Student: What surface does the binder cover on our target, a bacterial protein with a ribosomal protein bL9 C-terminal domain? The target's sequence is MNYLWQKPSVKARKISISIKANAQESGSLFGSVGNLDILEALHAEGAEFVTKSSIILPDGPIKEVGEFAVNVELHPEIVKSINVEVLPA

The starting binder, an 88-residue minibinder, is PSLEEYVENIDEMSQEEAIEVARAFLRSLGIDVDDPPALLNTVQFTLVEYKHVDLDELSEDERREVENIIKLLERAAELIERYIEENQ

Predicted starting complex, target first:
């Protein structure tokens, strides 16, 4: 093992995806943003290895515009966080 | 060998080296993962995270580091994927 214990000086950046959805003036969505919407956006970012069941929405489907932390389970015991920005369409 | 030395000889990396290098790199980030399918998923996710780094905000040395990390992880992912396919 020739590349050991060298911690990178630059940290990776949390994945951030943007999803446009129909919203009222209040910011409430007419529908919601769910696992499938997030999966499709992640696949567009090159994360095709991610499956629908890997995406964990802690409070259920997103029902308003804003920025939301969403969890992605890569393996039992390995859960990563991504940023999901929901914008008015 | 250093990160730069590995990248200079990237085409000479074996499947076994790719697994070892990926484990070591992820361990330097605080991630312990041994199982090759889990290792591949984590490498691929980490690769996407590094591609989100804004290179224009970095110094020359920092940008070189990120570019080298991306090359290393891309090659390691290719080899680990091949290893998994060949050992099914």
């Amino acid at each position: 093992m020739n590349y050991l214990w060298q911690k990178p000086s630059v940290k990776a950046r949390k994945i951030s995806i943007s999803i446009k959805a129909n919203a009222q003036e209040s910011g409430s969505l007419f529908g919601s943003v769910g696992n499938l919407d997030i999966l499709e956006a992640l696949h567009a970012e090159g994360a095709e290895f991610v499956t629908k069941s890997s995406i964990i929405l802690p409070d259920g489907p997103i029902k308003e515009v804003g920025e939301f932390a969403v969890n992605v389970e890569l393996h039992p015991e390995i859960v990563k966080s991504i940023n999901v920005e929901v914008l008015p369409a | 060998p250093s990160l730069e030395e590995y990248v200079e000889n990237i085409d000479e990396m074996s499947q076994e080296e790719a697994i070892e290098v990926a484990r070591a790199f992820l361990r330097s980030l605080g991630i312990d993962v041994d199982d090759p399918p889990a290792l591949l998923n984590t490498v691929q996710f980490t690769l996407v995270e590094y591609k989100h780094v804004d290179l224009d905000e970095l110094s020359e040395d920092e940008r070189r580091e990120v570019e080298n990390i991306i090359k290393l992880l891309e090659r390691a992912a290719e080899l680990i994927e091949r290893y998994i396919e060949e050992n099914q």

Tutor: It covers the target's extended N-terminal stretch, from about Asn2 to Ile15, and a neighbouring, largely hydrophobic patch that includes Phe49, Val72, Leu74, Ile78 and Ile82. The structures and changes in binding we discuss are all predicted, not measured. Each round is compared with the reference, the best design so far.

Student: Is the Q44R variant a stronger predicted binder than the reference, or a weaker one?

Tutor: Neither. Binder Gln44, in helix 3, lies against target Phe49, and arginine does too. Both have an aliphatic stem that can rest on a ring, and the added charge brings no evident benefit.

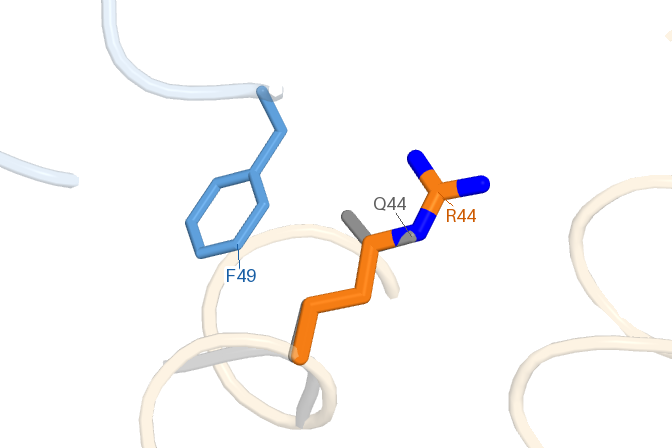
Q44R beside target Phe49, with the old side chain gray, the new one orange and target residues blue. In every panel, a dashed line is a polar contact in that particular model; the text counts only contacts that most of the models share.

Student: Would the binder be expected to bind better or worse after Y6F+E49L?

Tutor: Far worse, with no reliable placement on the target. Binder Tyr6, in helix 1, met target Asn2 and Tyr3. Binder Glu49, in helix 3, touched Ile15, made a backbone hydrogen bond with Arg13 and formed a salt bridge with Lys80. Leucine cannot form that bridge, which makes it a suspect, but the two effects aren't separated.

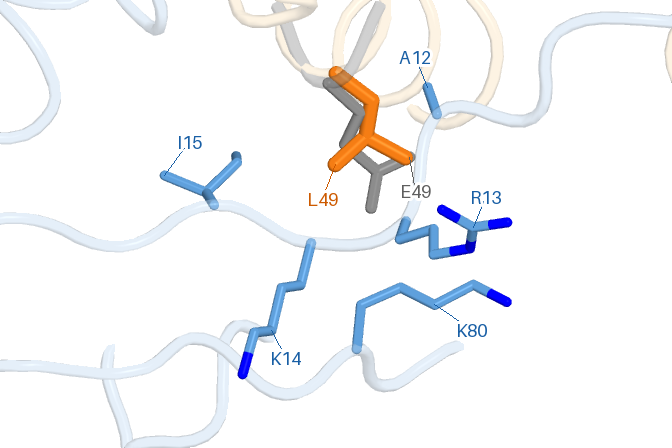
E49L with target Arg13, Ile15 and Lys80.

Student: Is L3I+R27K a predicted gain or loss?

Tutor: Seemingly a wash. Binder residue 3, in helix 1, trades target Tyr3 for Trp5, another aromatic partner for a hydrophobic side chain. Residue 27, in helix 2, has no lasting contact with the target either way.

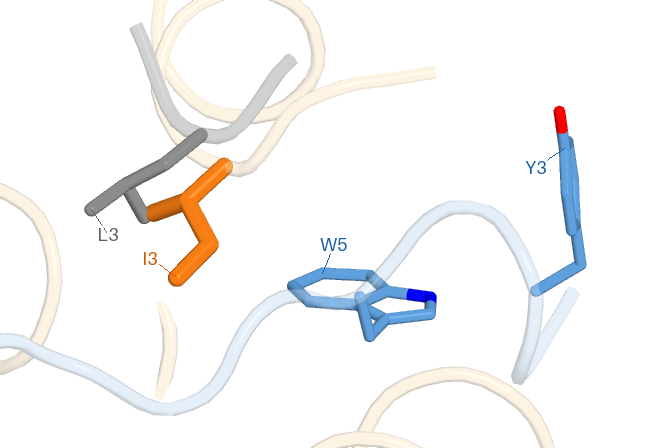
L3I with target Tyr3 and Trp5.

Student: Which better describes H52S in the model, stronger or weaker?

Tutor: Neither; it is about equivalent. Binder His52, at the end of helix 3, touches target Arg13 and Ile15, while the shorter serine reaches only Arg13. The ring appears dispensable.

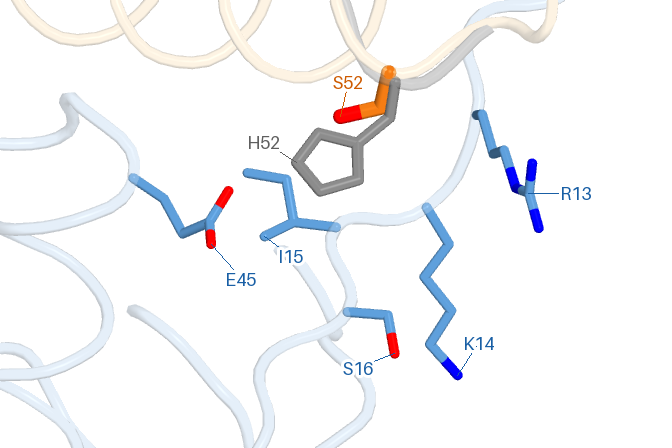
H52S with target Arg13 and Ile15.

Student: Should binding be better or worse after Y6N+R27Y?

Tutor: It is predicted to be similar. Binder Asn6 only grazes target Tyr3 and Trp5, and Tyr27 stays clear of the interface. Binder Pro1, Glu20 and Val21 now meet Tyr3, perhaps making up for the ring lost at position 6.

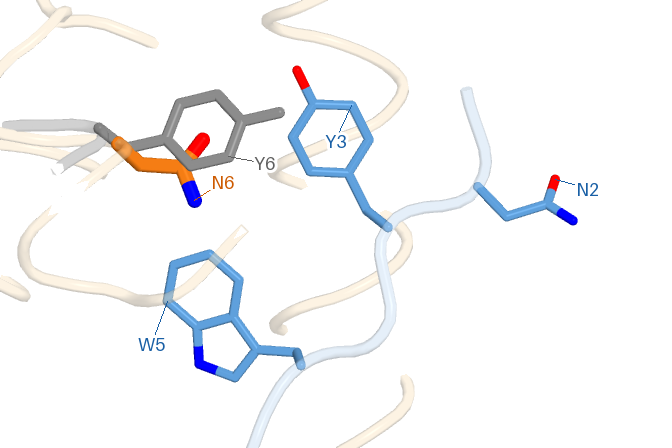
Y6N with target Asn2, Tyr3 and Trp5.

Student: Does E20R come out as a gain or a loss for modelled binding?

Tutor: Seemingly neither. Binder Glu20, in helix 2, hardly reaches target Met1, whereas arginine lies against Tyr3. Arginine pairs well with aromatic rings, but this contact brings no clear advantage.

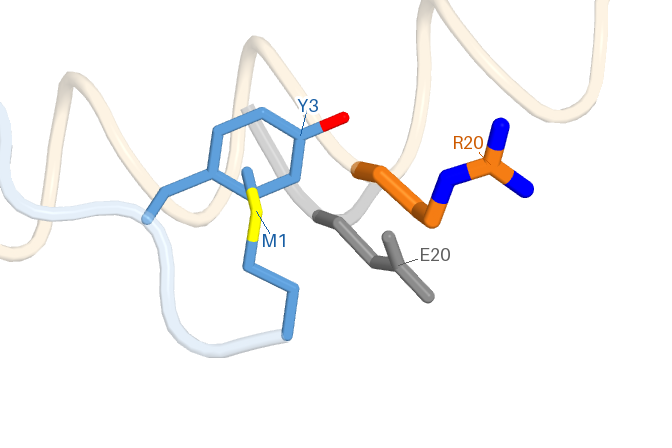
E20R with target Met1 and Tyr3.

Student: Is F45W a stronger or weaker predicted binder?

Tutor: It is about equivalent. Binder Phe45, in helix 3, nestles among target Ile15, Phe49, Val72, Leu74, Lys80 and Ile82. Tryptophan keeps those and adds Val50, but binder Glu49 loses its salt bridge with Lys80. The larger ring fits, and the gain and loss may cancel.

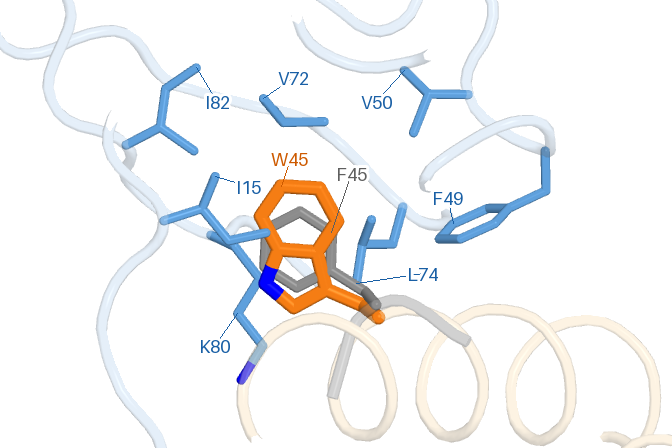
F45W among target Ile15, Phe49, Val50, Val72, Leu74, Lys80 and Ile82.

Student: Would we expect better or worse binding after T42V?

Tutor: Better, so this becomes the reference. Binder Thr42, in helix 3, only brushes target Leu74 and Ile78, while valine settles against both. Swapping a hydroxyl for a methyl keeps the shape and probably suits these nonpolar neighbours. Binder Val48 also picks up target Glu45 and Gly46.

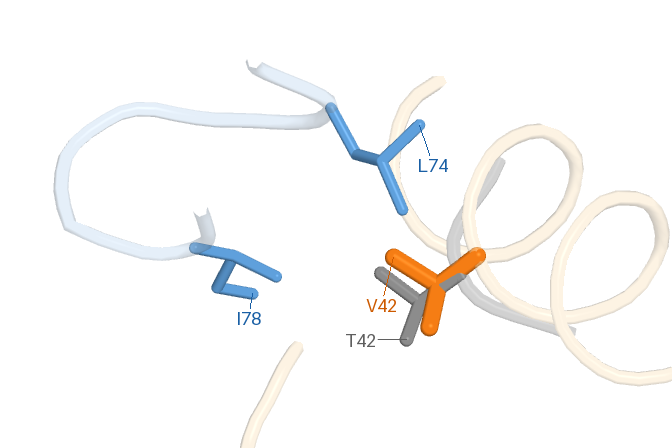
T42V with target Leu74 and Ile78.

Student: With Val42 carried forward, is A24F+V33W a predicted gain or loss?

Tutor: A large loss. In the reference, binder Ala24 in helix 2 sits against target Met1 and Trp5; phenylalanine loses both and only skims Leu4. In the following loop, Trp33 meets target Ile78 more fully than valine did, but binder Leu29 loses target Pro8. The added bulk may displace the target's N-terminal stretch, though neither substitution can be singled out.

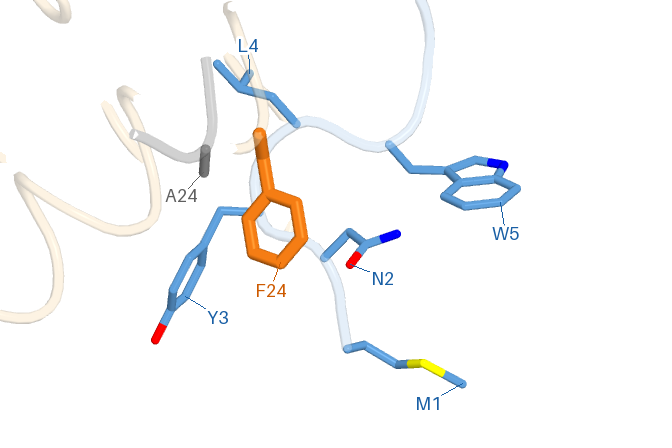
A24F with target Met1, Leu4 and Trp5.

Student: Is A38T+E49T modelled as stronger or weaker?

Tutor: Weaker. Binder residue 38, in helix 3, touches target His75 either way. Thr49 keeps the Arg13 backbone bond and the Ile15 contact but cannot form the Lys80 salt bridge, and binder Phe45 loses target Val72. The missing charge may contribute, although F45W lost that bridge without a net cost.

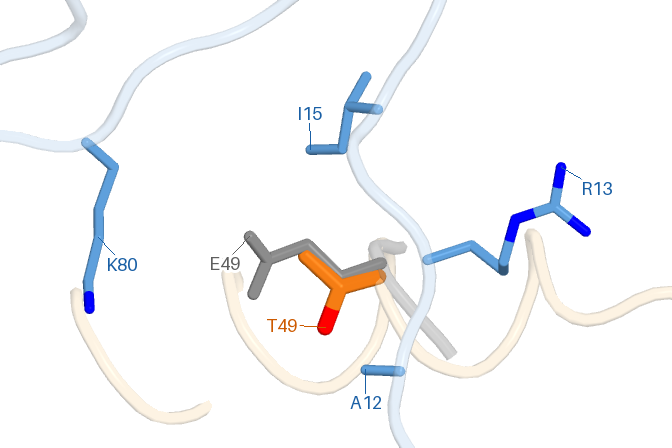
E49T with target Arg13, Ile15 and Lys80.

Student: Better or worse binding expected after V48M?

Tutor: Neither, it should be similar. Binder residue 48, in helix 3, keeps target Ile15 and exchanges Glu45 and Gly46 for Ala47 and Phe49. Flexible methionine seems simply to find another way to lie on this surface.

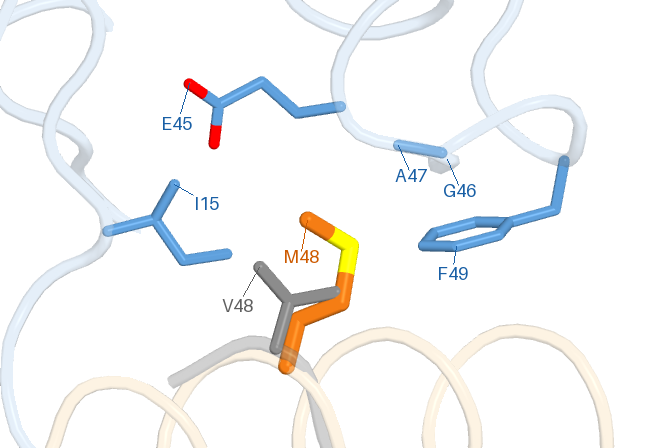
V48M with target Ile15, Glu45, Gly46, Ala47 and Phe49.

Student: Do the predictions make Y6I+F25V a gain or a loss?

Tutor: A loss. Binder Ile6 keeps target Tyr3 and adds Trp5. In helix 2, binder Phe25 rested on target Pro8, whereas valine touches Trp5 instead. Aromatic rings stack well on proline, so that missing contact is a plausible cause, though this pair alone cannot establish it.

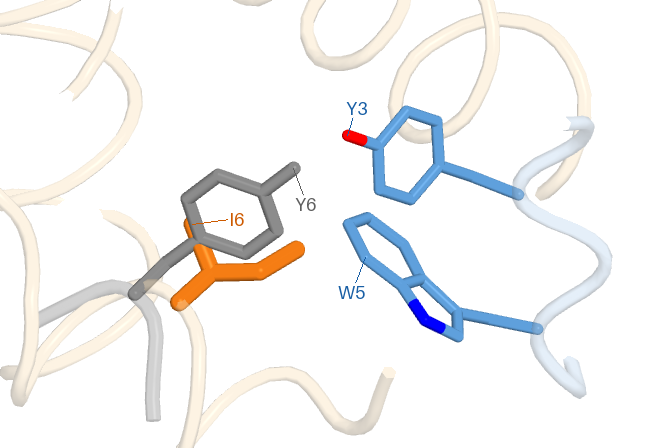
Y6I with target Tyr3 and Trp5.

Student: Is S28I a stronger or weaker binder in the model?

Tutor: Neither. Binder Ser28, in helix 2, touches target Trp5, and isoleucine extends to Lys7 as well. There is room for a branched side chain, but no evident reward for the extra hydrophobic surface.

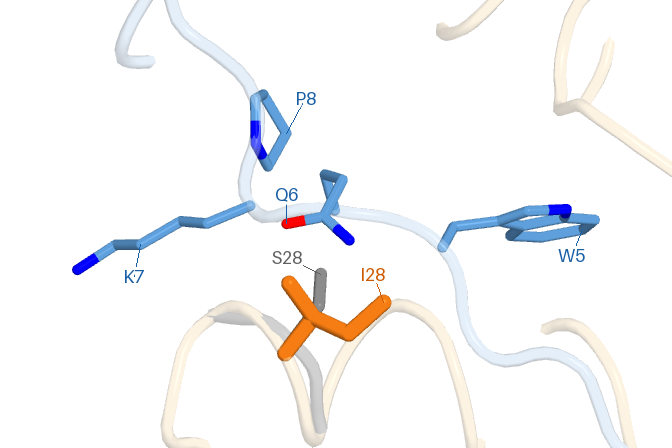
S28I with target Trp5 and Lys7.

Student: Would F25V alone be expected to bind better or worse?

Tutor: Worse. Binder Val25 loses target Pro8 and finds no consistent replacement. This substitution is therefore enough to cause a loss without Y6I, probably because valine is too short to cover the proline.

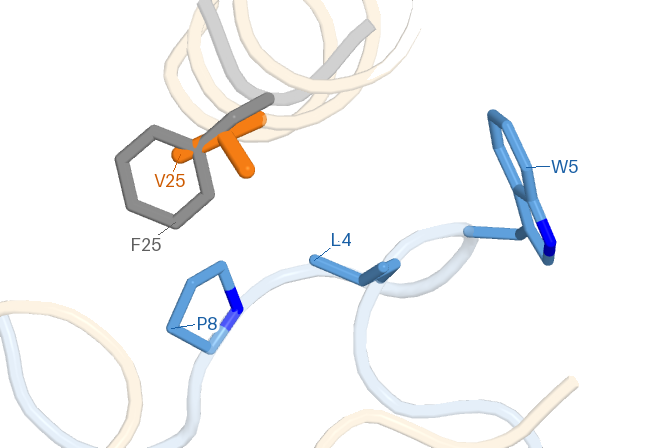
F25V with target Leu4, Trp5 and Pro8.

Student: Is F45Y+E49L a gain or a loss for predicted binding?

Tutor: A large loss. Binder Tyr45 gains target Phe49 but loses Val72 and Ile82, perhaps because its hydroxyl is unwelcome in a hydrophobic pocket. Leu49 touches Ala12, Lys14 and Ile15 but gives up both the Arg13 backbone bond and the Lys80 salt bridge. Leucine has a backbone too, so losing that bond suggests a local shift. Every variant replacing Glu49 has fared worse, though always with a second substitution.

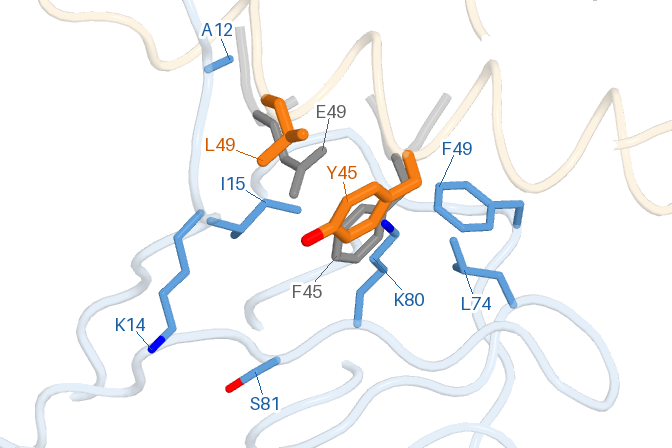
F45Y+E49L with target Ala12, Lys14, Ile15, Phe49, Leu74 and Lys80.

Student: Stronger or weaker predicted binding for F25N?

Tutor: Weaker. Binder Asn25 loses target Pro8 and makes only glancing contact with Leu4. Since nonpolar valine and polar asparagine both fall short, the size and flat face of phenylalanine probably matter.

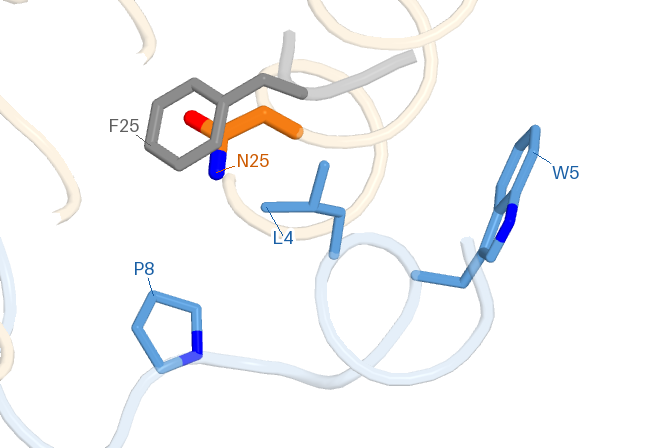
F25N with target Leu4, Trp5 and Pro8.

Student: Would we expect better or worse after L3H?

Tutor: Neither, it should be similar. In the reference, binder Leu3 leans on target Trp5, and histidine does likewise. This position seems tolerant of different shapes and polarities.

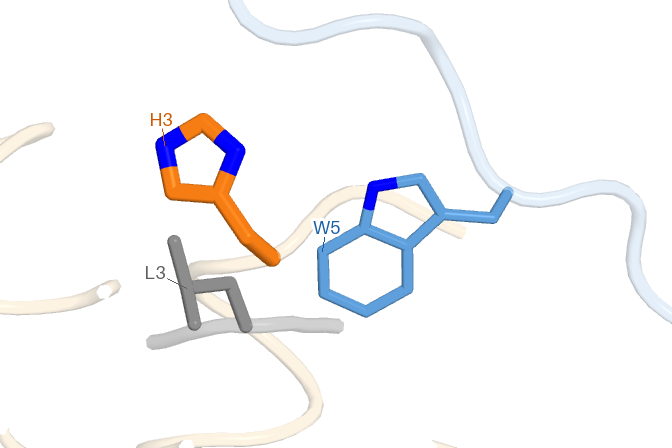
L3H with target Trp5.

Student: Is S28T+H52L a predicted gain or loss?

Tutor: A gain, and it becomes the reference. Binder Thr28 keeps target Trp5 and adds Gln6. Leu52 keeps Arg13 and Ile15 while letting go of Ser16, and binder Phe25 now also reaches Trp5. Leucine may suit Ile15 and the arginine's stem better than histidine does, but neither substitution appears alone, so the credit goes to the pair.

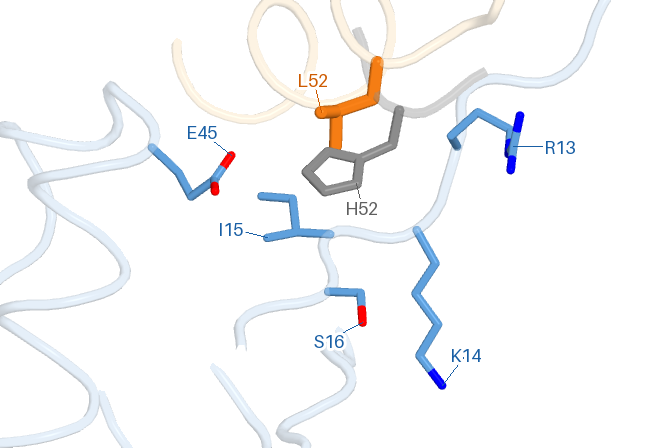
H52L with target Arg13, Ile15 and Ser16.

Student: Which design is best overall?

Tutor: The one carrying S28T+T42V+H52L. It is predicted to bind far better than the start, with a confidently modelled interface. Its sequence is PSLEEYVENIDEMSQEEAIEVARAFLRTLGIDVDDPPALLNVVQFTLVEYKLVDLDELSEDERREVENIIKLLERAAELIERYIEENQ

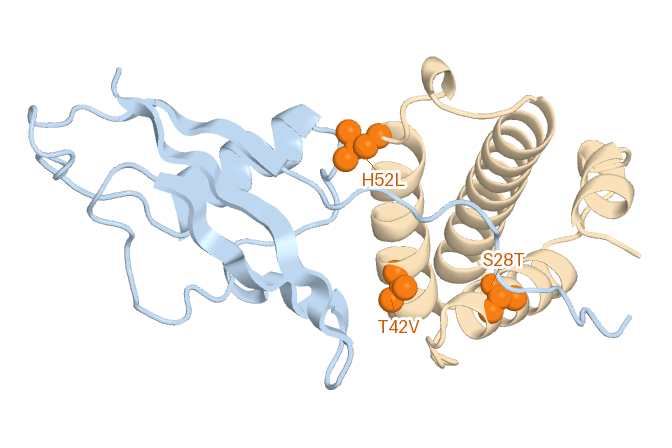
The final complex, with the target pale blue, the binder pale orange and side chains that differ from the start as orange spheres.

Student: So what does this target want from a binder?

Tutor: The predictions favor nonpolar cover for its hydrophobic patch: binder Val42 against target Leu74 and Ile78, and phenylalanine or tryptophan at position 45. Along the target's N-terminal stretch they favor binder Phe25 on Pro8, and Thr28 together with Leu52, which meet Trp5 and Ile15 respectively.

They also favor keeping binder Glu49, with its links to target Arg13 and Lys80. Binder Tyr50 and Glu65 hydrogen-bond to the target's backbone around Ser9 and Val10, though no round tests their importance. Binder positions 3, 20, 27, 44 and 48 appear tolerant.

Avoid small side chains at position 25. On the less certain evidence of paired substitutions, also avoid replacing Glu49, putting tyrosine at 45, or adding bulk at 24 and 33 together.